User: The target is the negative regulator of transcription from an Escherichia phage, or possibly one domain of it, and the binder is an antibody Fv.

Target sequence: MHMNKRTNRQDWHRADIVAELRKRNMSLAELGRSNHLSSSTLKNALDKRYPKAEKIIADALGMTPQDIWPSRY

Starting binder: VH: QVQLVQSGAEVKKPGASVKVSCKASGYTSNNYLINWVRQAPGQGLEWMGWIFLTLGKTNYAQKVQGRVTMTADTSTSTAYMDLRSLRSDDTAVYYCARLLYVVSGRVYAVWGQGTTVTVSS VL: DIVMTQTPLSLSVTPGQPASISCKSSQSLLLFRRFDLLYWYLQKPGQPPQLLIYKASNRASGVPDRFSGSGSGTDFTLKISRVEAEDVGIYYCMQGVQVSRTFGQGTKVEIK

The predicted pose of the binder on its target:
């Protein structure tokens, strides 16, 4: 098992992810609808690994999934 | 291969408007930011704003707020930048760009070829 | 907006010698105490810019290892260990921590 060495376990808090989206006038609900996914589907990425939803969120923030969830990558 | 292809050069008079297009190819979704960056002759890069194509959400640089509108046509994966009330100091090369792009573990940027806009009387 | 200040604005370097470019920001670029959202771009003559470094110290794909980035918070450095003719151009730092973006004023690197 290869661990992510220098990355700590500080994935972004779900509240911080939502706040960064709101600064850009976006919501998980809007992103879900525009990608033909339910908002509950995108919310699942906040709790567990879900590469497709993670990429949608990261792209909206102009970041990579590893930036937001370093423990998952 | 992912590309951004821009519309051709424009010559305008002061007070007119210009609309530059930026067509994306090689993408499977419109889930990304397109930034607009301009460069006056002999000058540095100046960020003008971005648009998130899927939702049409925008953020504009304060200096151009009120004179710029960025839009998108998701059916053609094309972003547009409309700059109004042109002045001579708007003469520049206008770029569209994905300033950070990640695919298959590779990280790079994608820039359009640039569109020269000349504003002169 | 965060102001990005580069020094020097111009460098003339003998081929094979090192070069160093400083970028200072008016505010910390460290997001959530995790990583610095500082990027370096190179614009070669007659070309659009290209990404060299992301998140202060990570080389973009295809960028030679003679390019390295360092720094944190408000002070950042780009180093070229051995300048080659193809490295000629204007180097820009950019901050990505705010919703808006800002570039430094650029550093022109030329040979001799």
């Amino acid at each position: 098992m290869h661990m992510n060495k220098r990355t700590n376990r500080q994935d972004w808090h779900r509240a911080d992810i939502v706040a960064e989206l709101r600064k850009r006038n976006m919501s998980l609900a809007e992103l879900g609808r525009s990608n033909h996914l339910s908002s509950s589907t995108l919310k699942n990425a906040l709790d567990k690994r879900y590469p497709k939803a993670e990429k949608i969120i990261a792209d909206a923030l102009g970041m990579t999934p590893q930036d937001i969830w370093p423990s998952r990558y | 291969q992912v590309q951004l292809v821009q519309s051709g050069a424009e010559v305008k008079k002061p007070g007119a408007s210009v609309k530059v297009s930026c067509k994306a190819s090689g993408y499977t979704s419109n889930n990304y930011l397109i930034n607009w960056v301009r460069q006056a002759p002999g000058q540095g890069l100046e960020w003008m704003g971005w648009i998130f194509l899927t939702l049409g959400k925008t953020n504009y640089a304060q200096k151009v707020q009120g004179r710029v509108t960025m839009t998108a046509d998701t059916s053609t994966s094309t972003a547009y930048m409309d700059l109004r009330s042109l002045r001579s100091d708007d003469t520049a090369v206008y770029y569209c760009a994905r300033l950070l792009y990640v695919v298959s573990g590779r990280v790079y940027a994608v820039w359009g070829q640039g569109t020269t806009v000349t504003v002169s009387s | 907006d965060i102001v990005m200040t580069q020094t020097p604005l111009s460098l003339s370097v003998t081929p094979g010698q090192p070069a160093s470019i400083s970028c200072k920001s008016s505010q910390s670029l460290l997001l959530f105490r995790r990583f610095d959202l500082l990027y370096w771009y190179l614009q070669k003559p007659g070309q659009p810019p290209q990404l060299l470094i992301y998140k202060a110290s990570n080389r973009a794909s295809g960028v030679p290892d003679r390019f390295s980035g360092s720094g944190s918070g408000t002070d950042f450095t780009l180093k070229i260990s051995r300048v080659e003719a193809e490295d000629v151009g204007i180097y820009y730092c950019m901050q990505g921590v705010q919703v808006s973006r800002t570039f430094g004023q650029g550093t022109k690197v030329e040979i001799k």

What is the site like?

Advisor: It is mostly helical, with adjoining loops, and mixes charged and hydrophobic side chains. Every verdict on binding here comes from a computed assessment of a modelled structure, with nothing measured. Residues are numbered sequentially along each chain.

User: The first candidate is heavy N31T, where Asn31 hydrogen-bonds to target Asn35. Could it cost the binder some of its grip?

Advisor: Yes, the predicted grip loosens. Thr31 keeps the bond and rests against target Asn35 and Ile56, but heavy Leu55 loses its contact with target Leu31, among other shifts. These mixed changes offer no clear explanation. The starting design remains the baseline.

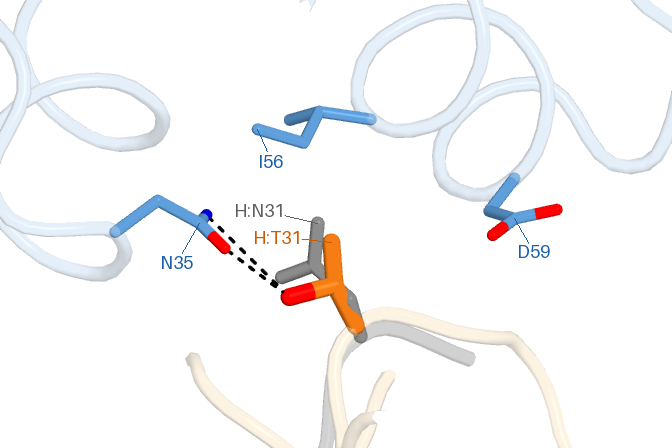
Heavy N31T is shown near target Asn35, Ile56 and Asp59, with the old side chain gray, the new one orange and target residues blue. These views use one predicted model apiece and draw its polar contacts as dashes; the description keeps to bonds found in a majority of the models.

User: Light Phe32 lies against target Trp12, Asp16 and Glu20, and light Val99 against target Lys23 and Arg24. Do light F32R and V99A together reduce affinity?

Advisor: Yes, predicted affinity falls slightly, so the baseline stays. Arg32 keeps those neighbours and forms salt bridges with both acids, but sits near the positive target Lys23. Ala99 hardly reaches its partners. Repulsion or lost packing may offset the bridges, though neither substitution is isolated.

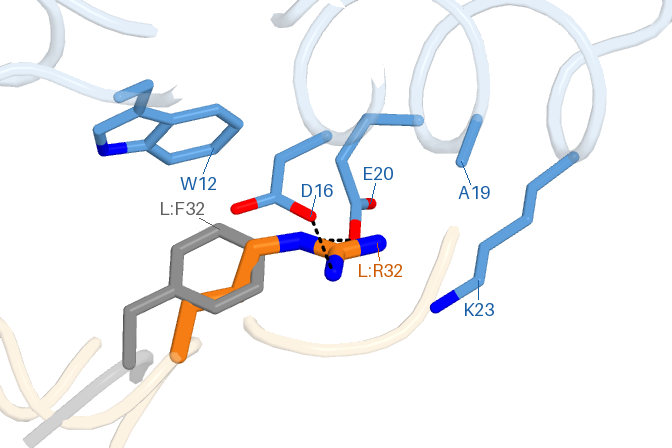
Light F32R appears with target Trp12, Asp16, Ala19, Glu20 and Lys23.

User: Heavy R106K changes a residue with no stable target contact, and light F32L replaces that same phenylalanine. If both are made, does binding suffer?

Advisor: No, it is predicted to hold about steady, and the baseline is unchanged. Lys106 also makes no lasting contact, while Leu32 touches target Trp12 and Asp16 but not Glu20. A smaller hydrophobic side chain seems sufficient there.

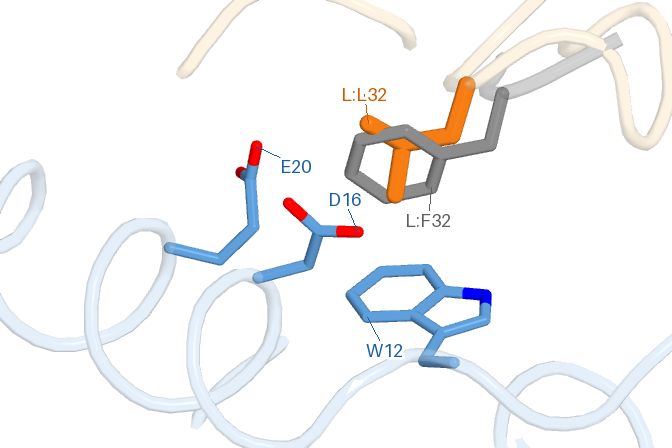
Light F32L is shown beside target Trp12, Asp16 and Glu20.

User: Heavy Lys57 lies along target Asn25 and Met26, bonds to the Asn25 backbone and forms a salt bridge with Glu30. What is your best estimate for heavy K57N plus light V99Y, which replaces the valine beside target Lys23 and Arg24?

Advisor: Binding weakens greatly, by this estimate, and the pair is dropped. The complex cannot be modelled reliably, so new contacts are unknown. Losing the charge or crowding in a tyrosine could each contribute.

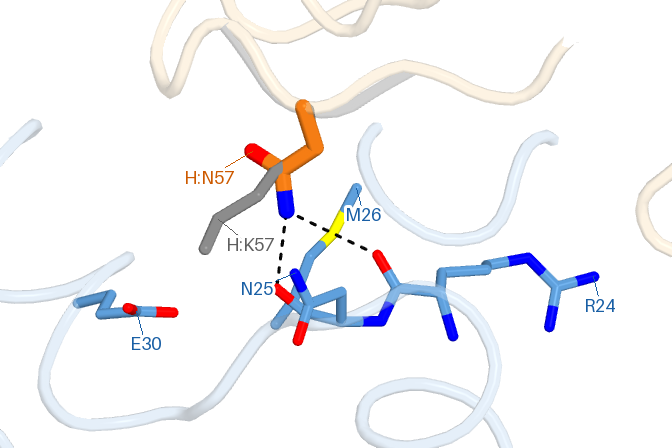
The heavy K57N site is drawn with target Arg24, Asn25, Met26 and Glu30.

User: Heavy Val102 contacts target Thr64, and light Leu37 just grazes target Met63. Is the interaction likely to be reinforced by heavy V102Y with light L37K?

Advisor: Yes, it is predicted to be reinforced, and this becomes the baseline. Tyr102 spreads over target Thr64, Pro65 and Gln66, and its backbone hydrogen-bonds to target Lys55. Lys37 meets target Met63 and forms a salt bridge with Asp67. Broader packing, charge pairing or both may account for the gain.

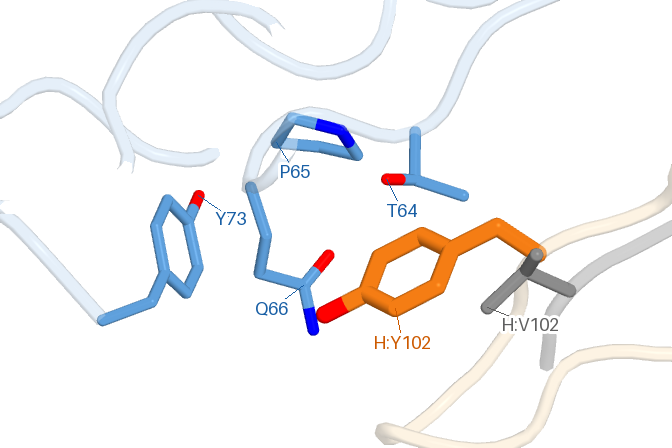
Heavy V102Y appears with target Thr64, Pro65, Gln66 and Tyr73.

User: Heavy Trp50 rests on target Arg24 and Met26, and light Val99 on target Lys23 and Arg24. Choose one label for heavy W50Q with light V99Q: beneficial, detrimental or neutral.

Advisor: Neutral, as predicted, and neither is kept. Gln50 has no persistent contact, while Gln99 still touches target Arg24. Light Leu30 gains contacts with target Arg6 and Thr7, which might offset the losses.

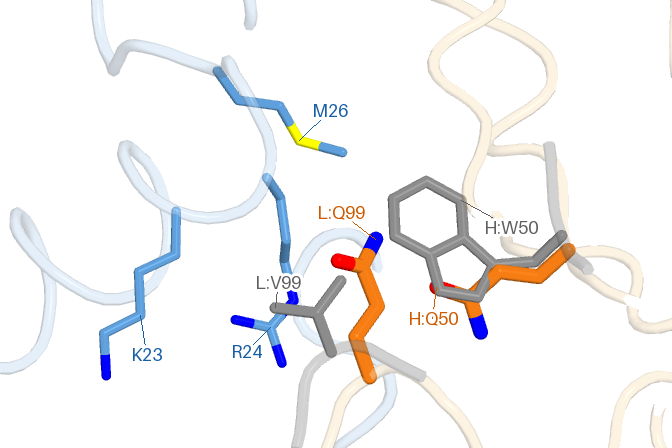
Light V99Q and heavy W50Q are shown with target Lys23, Arg24 and Met26.

User: Heavy Leu33 only brushes the target from Asp59 to Gly62. Could heavy L33Y cost the binder some grip?

Advisor: No, the predicted grip tightens, and the substitution joins the baseline. Tyr33 hydrogen-bonds to target Arg24 and the Ala60 backbone while packing against Met26 and Ala60. Its longer, hydroxyl-tipped side chain probably fills space and reaches polar partners that leucine cannot.

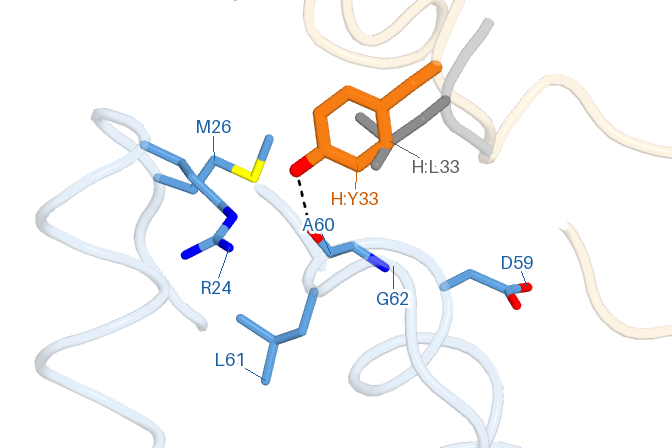
Heavy L33Y is drawn with target Arg24, Met26 and Asp59 through Gly62.

User: Heavy Phe52 contacts target Met26, Leu31 and Ala60, while heavy Leu100 skims target Gly62. Do heavy F52Y and L100P reduce affinity?

Advisor: No, they raise predicted affinity slightly, and both enter the baseline. Tyr52 sits against target Met26, Asp59 and Ala60 and hydrogen-bonds to the Ala60 backbone. Pro100 makes no stable contact. The added bond is a plausible cause, but proline could also help by shaping its loop.

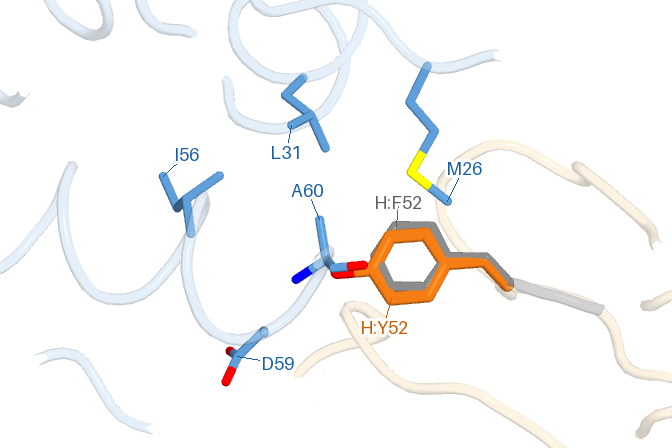
Heavy F52Y appears among target Met26, Leu31, Ile56, Asp59 and Ala60.

User: Light Lys55 forms a salt bridge with target Asp67. If light K55R is made, does binding suffer?

Advisor: No, it is expected to hold steady. Arg55 makes the same bridge, suggesting that either positive side chain serves. The baseline keeps lysine.

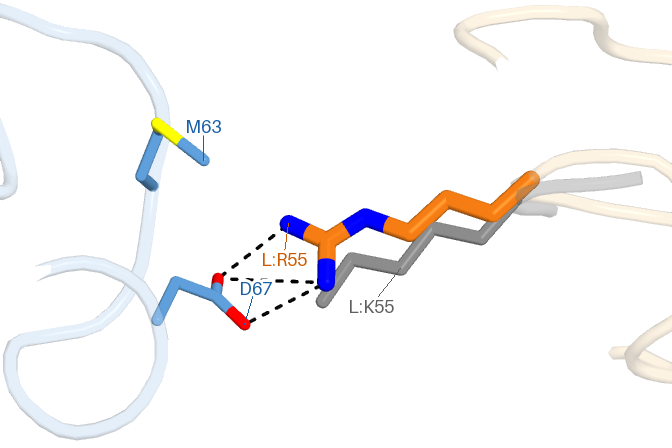
Light K55R is shown beside target Met63 and Asp67.

User: What is your best estimate for heavy K57N alone, replacing the lysine that engages target Asn25, Met26 and Glu30?

Advisor: Binding weakens, by this estimate, so lysine stays. Asn57 hydrogen-bonds to the backbone of target Arg24 and Asn25, but the packing and the Glu30 salt bridge disappear. Backbone bonds apparently cannot replace lysine's reach and charge.

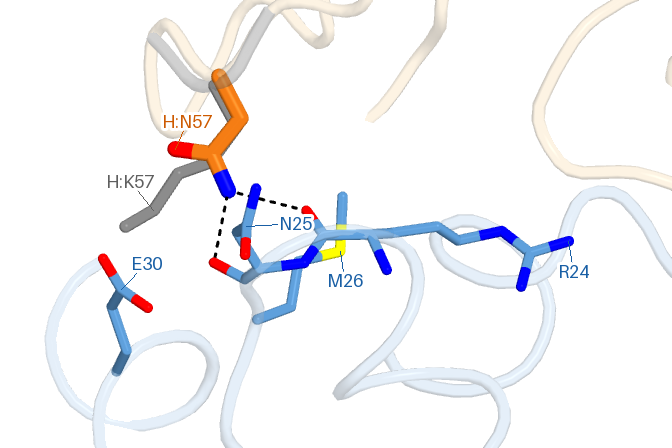
Heavy K57N appears with target Arg24, Asn25, Met26 and Glu30.

User: Heavy Tyr101 has no lasting target contact, and light Phe32 still meets target Trp12, Asp16 and Glu20. Are heavy Y101K and light F32L likely to reinforce the interaction?

Advisor: No, the prediction leaves it about as is, and the baseline stands. Lys101 finds no regular partner, and Leu32 again keeps target Trp12 and Asp16. The contact with Glu20 looks dispensable.

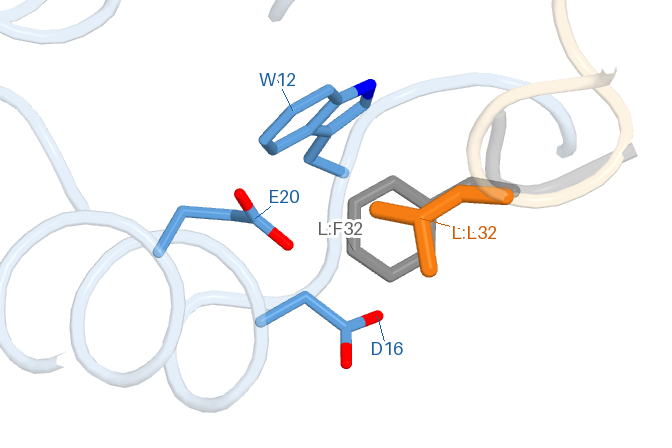
Light F32L is drawn with target Trp12, Asp16 and Glu20.

User: Heavy Trp50 now rests only on target Arg24. Is heavy W50Q alone beneficial, detrimental or neutral?

Advisor: Detrimental, in the prediction, so tryptophan stays. Gln50 loses that contact, suggesting that the broad ring against arginine is useful in this baseline. The earlier neutral candidate also carries light V99Q and lacks the later substitutions, and either difference could explain the contrast.

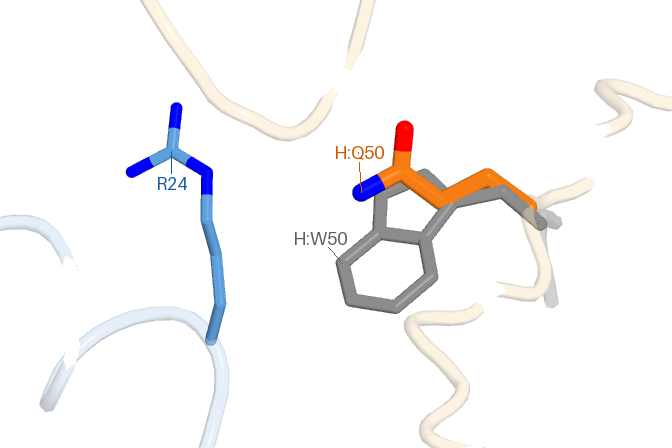
Heavy W50Q is shown beside target Arg24.

User: Could heavy K57D cost some grip, given the lysine's contacts with target Asn25, Met26 and Glu30?

Advisor: Yes, the predicted grip loosens sharply, and the baseline is retained. No trustworthy arrangement of the complex emerges. A short, negative side chain may be repelled by target Glu30, which would fit the milder loss with neutral asparagine alone.

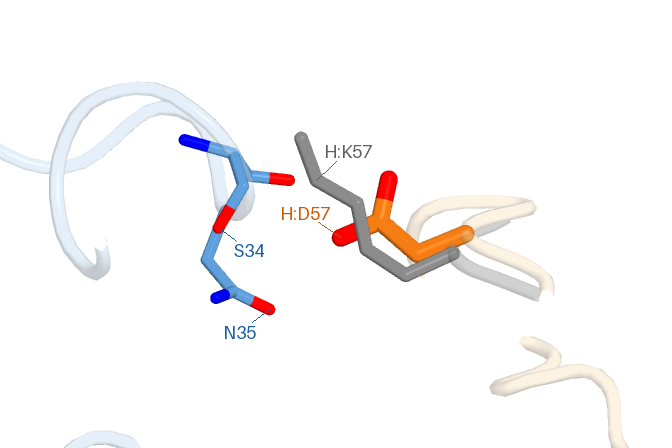
Heavy K57D is shown with target Ser34 and Asn35, with the old binder laid onto the new pose.

User: Heavy Tyr33 bonds to target Arg24 and the Ala60 backbone and lies against Met26 and Ala60. Does heavy Y33E reduce affinity?

Advisor: Yes, it reduces predicted affinity, so tyrosine stays. Glu33 holds no stable contact, even with the oppositely charged target Arg24. Like leucine, it probably lacks the reach and shape that this spot favors.

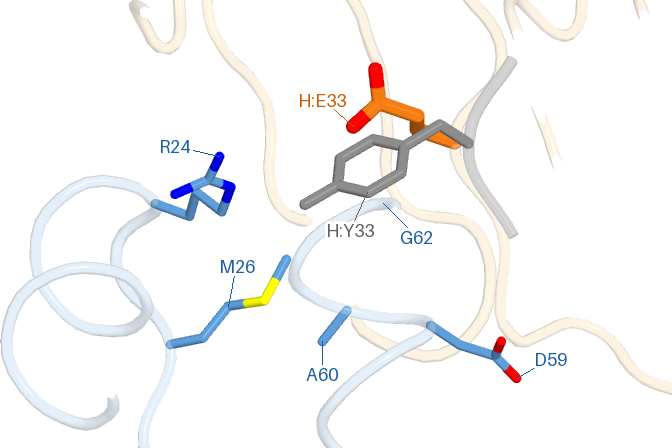
Heavy Y33E appears with target Arg24, Met26, Asp59, Ala60 and Gly62.

User: Which design is best overall?

Advisor: The one carrying heavy L33Y, F52Y, L100P and V102Y with light L37K. It is predicted to bind far better than the start, with a confidently modelled interface.

Final binder: VH: QVQLVQSGAEVKKPGASVKVSCKASGYTSNNYYINWVRQAPGQGLEWMGWIYLTLGKTNYAQKVQGRVTMTADTSTSTAYMDLRSLRSDDTAVYYCARLPYYVSGRVYAVWGQGTTVTVSS VL: DIVMTQTPLSLSVTPGQPASISCKSSQSLLLFRRFDKLYWYLQKPGQPPQLLIYKASNRASGVPDRFSGSGSGTDFTLKISRVEAEDVGIYYCMQGVQVSRTFGQGTKVEIK

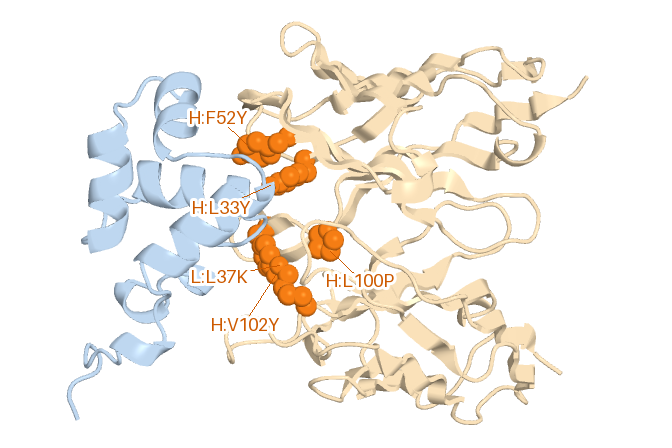
The whole final complex shows the target in pale blue and the binder in pale orange, with side chains that differ from the start as orange spheres.

User: What does this target want from a binder?

Advisor: The predictions favor aromatic side chains around target Arg24, Met26 and Ala60: heavy Tyr33, Trp50 and, less certainly, Tyr52, with both tyrosines adding hydrogen bonds. They also favor long, positive side chains facing acids, most clearly heavy Lys57 at target Glu30. At light position 55, either lysine or arginine pairs with target Asp67.

Heavy Tyr102 and light Lys37 are favored as a pair, though only the tyrosine, against target Met63 and Thr64, remains among the final design's main contacts. Near target Trp12, light position 32 appears to accept phenylalanine or leucine.

The predictions argue against asparagine and especially aspartate at heavy 57, glutamate at heavy 33, threonine at heavy 31 and glutamine alone at heavy 50. Alanine and tyrosine at light 99 and arginine at light 32 occur only in losing pairs, so their individual effects remain uncertain.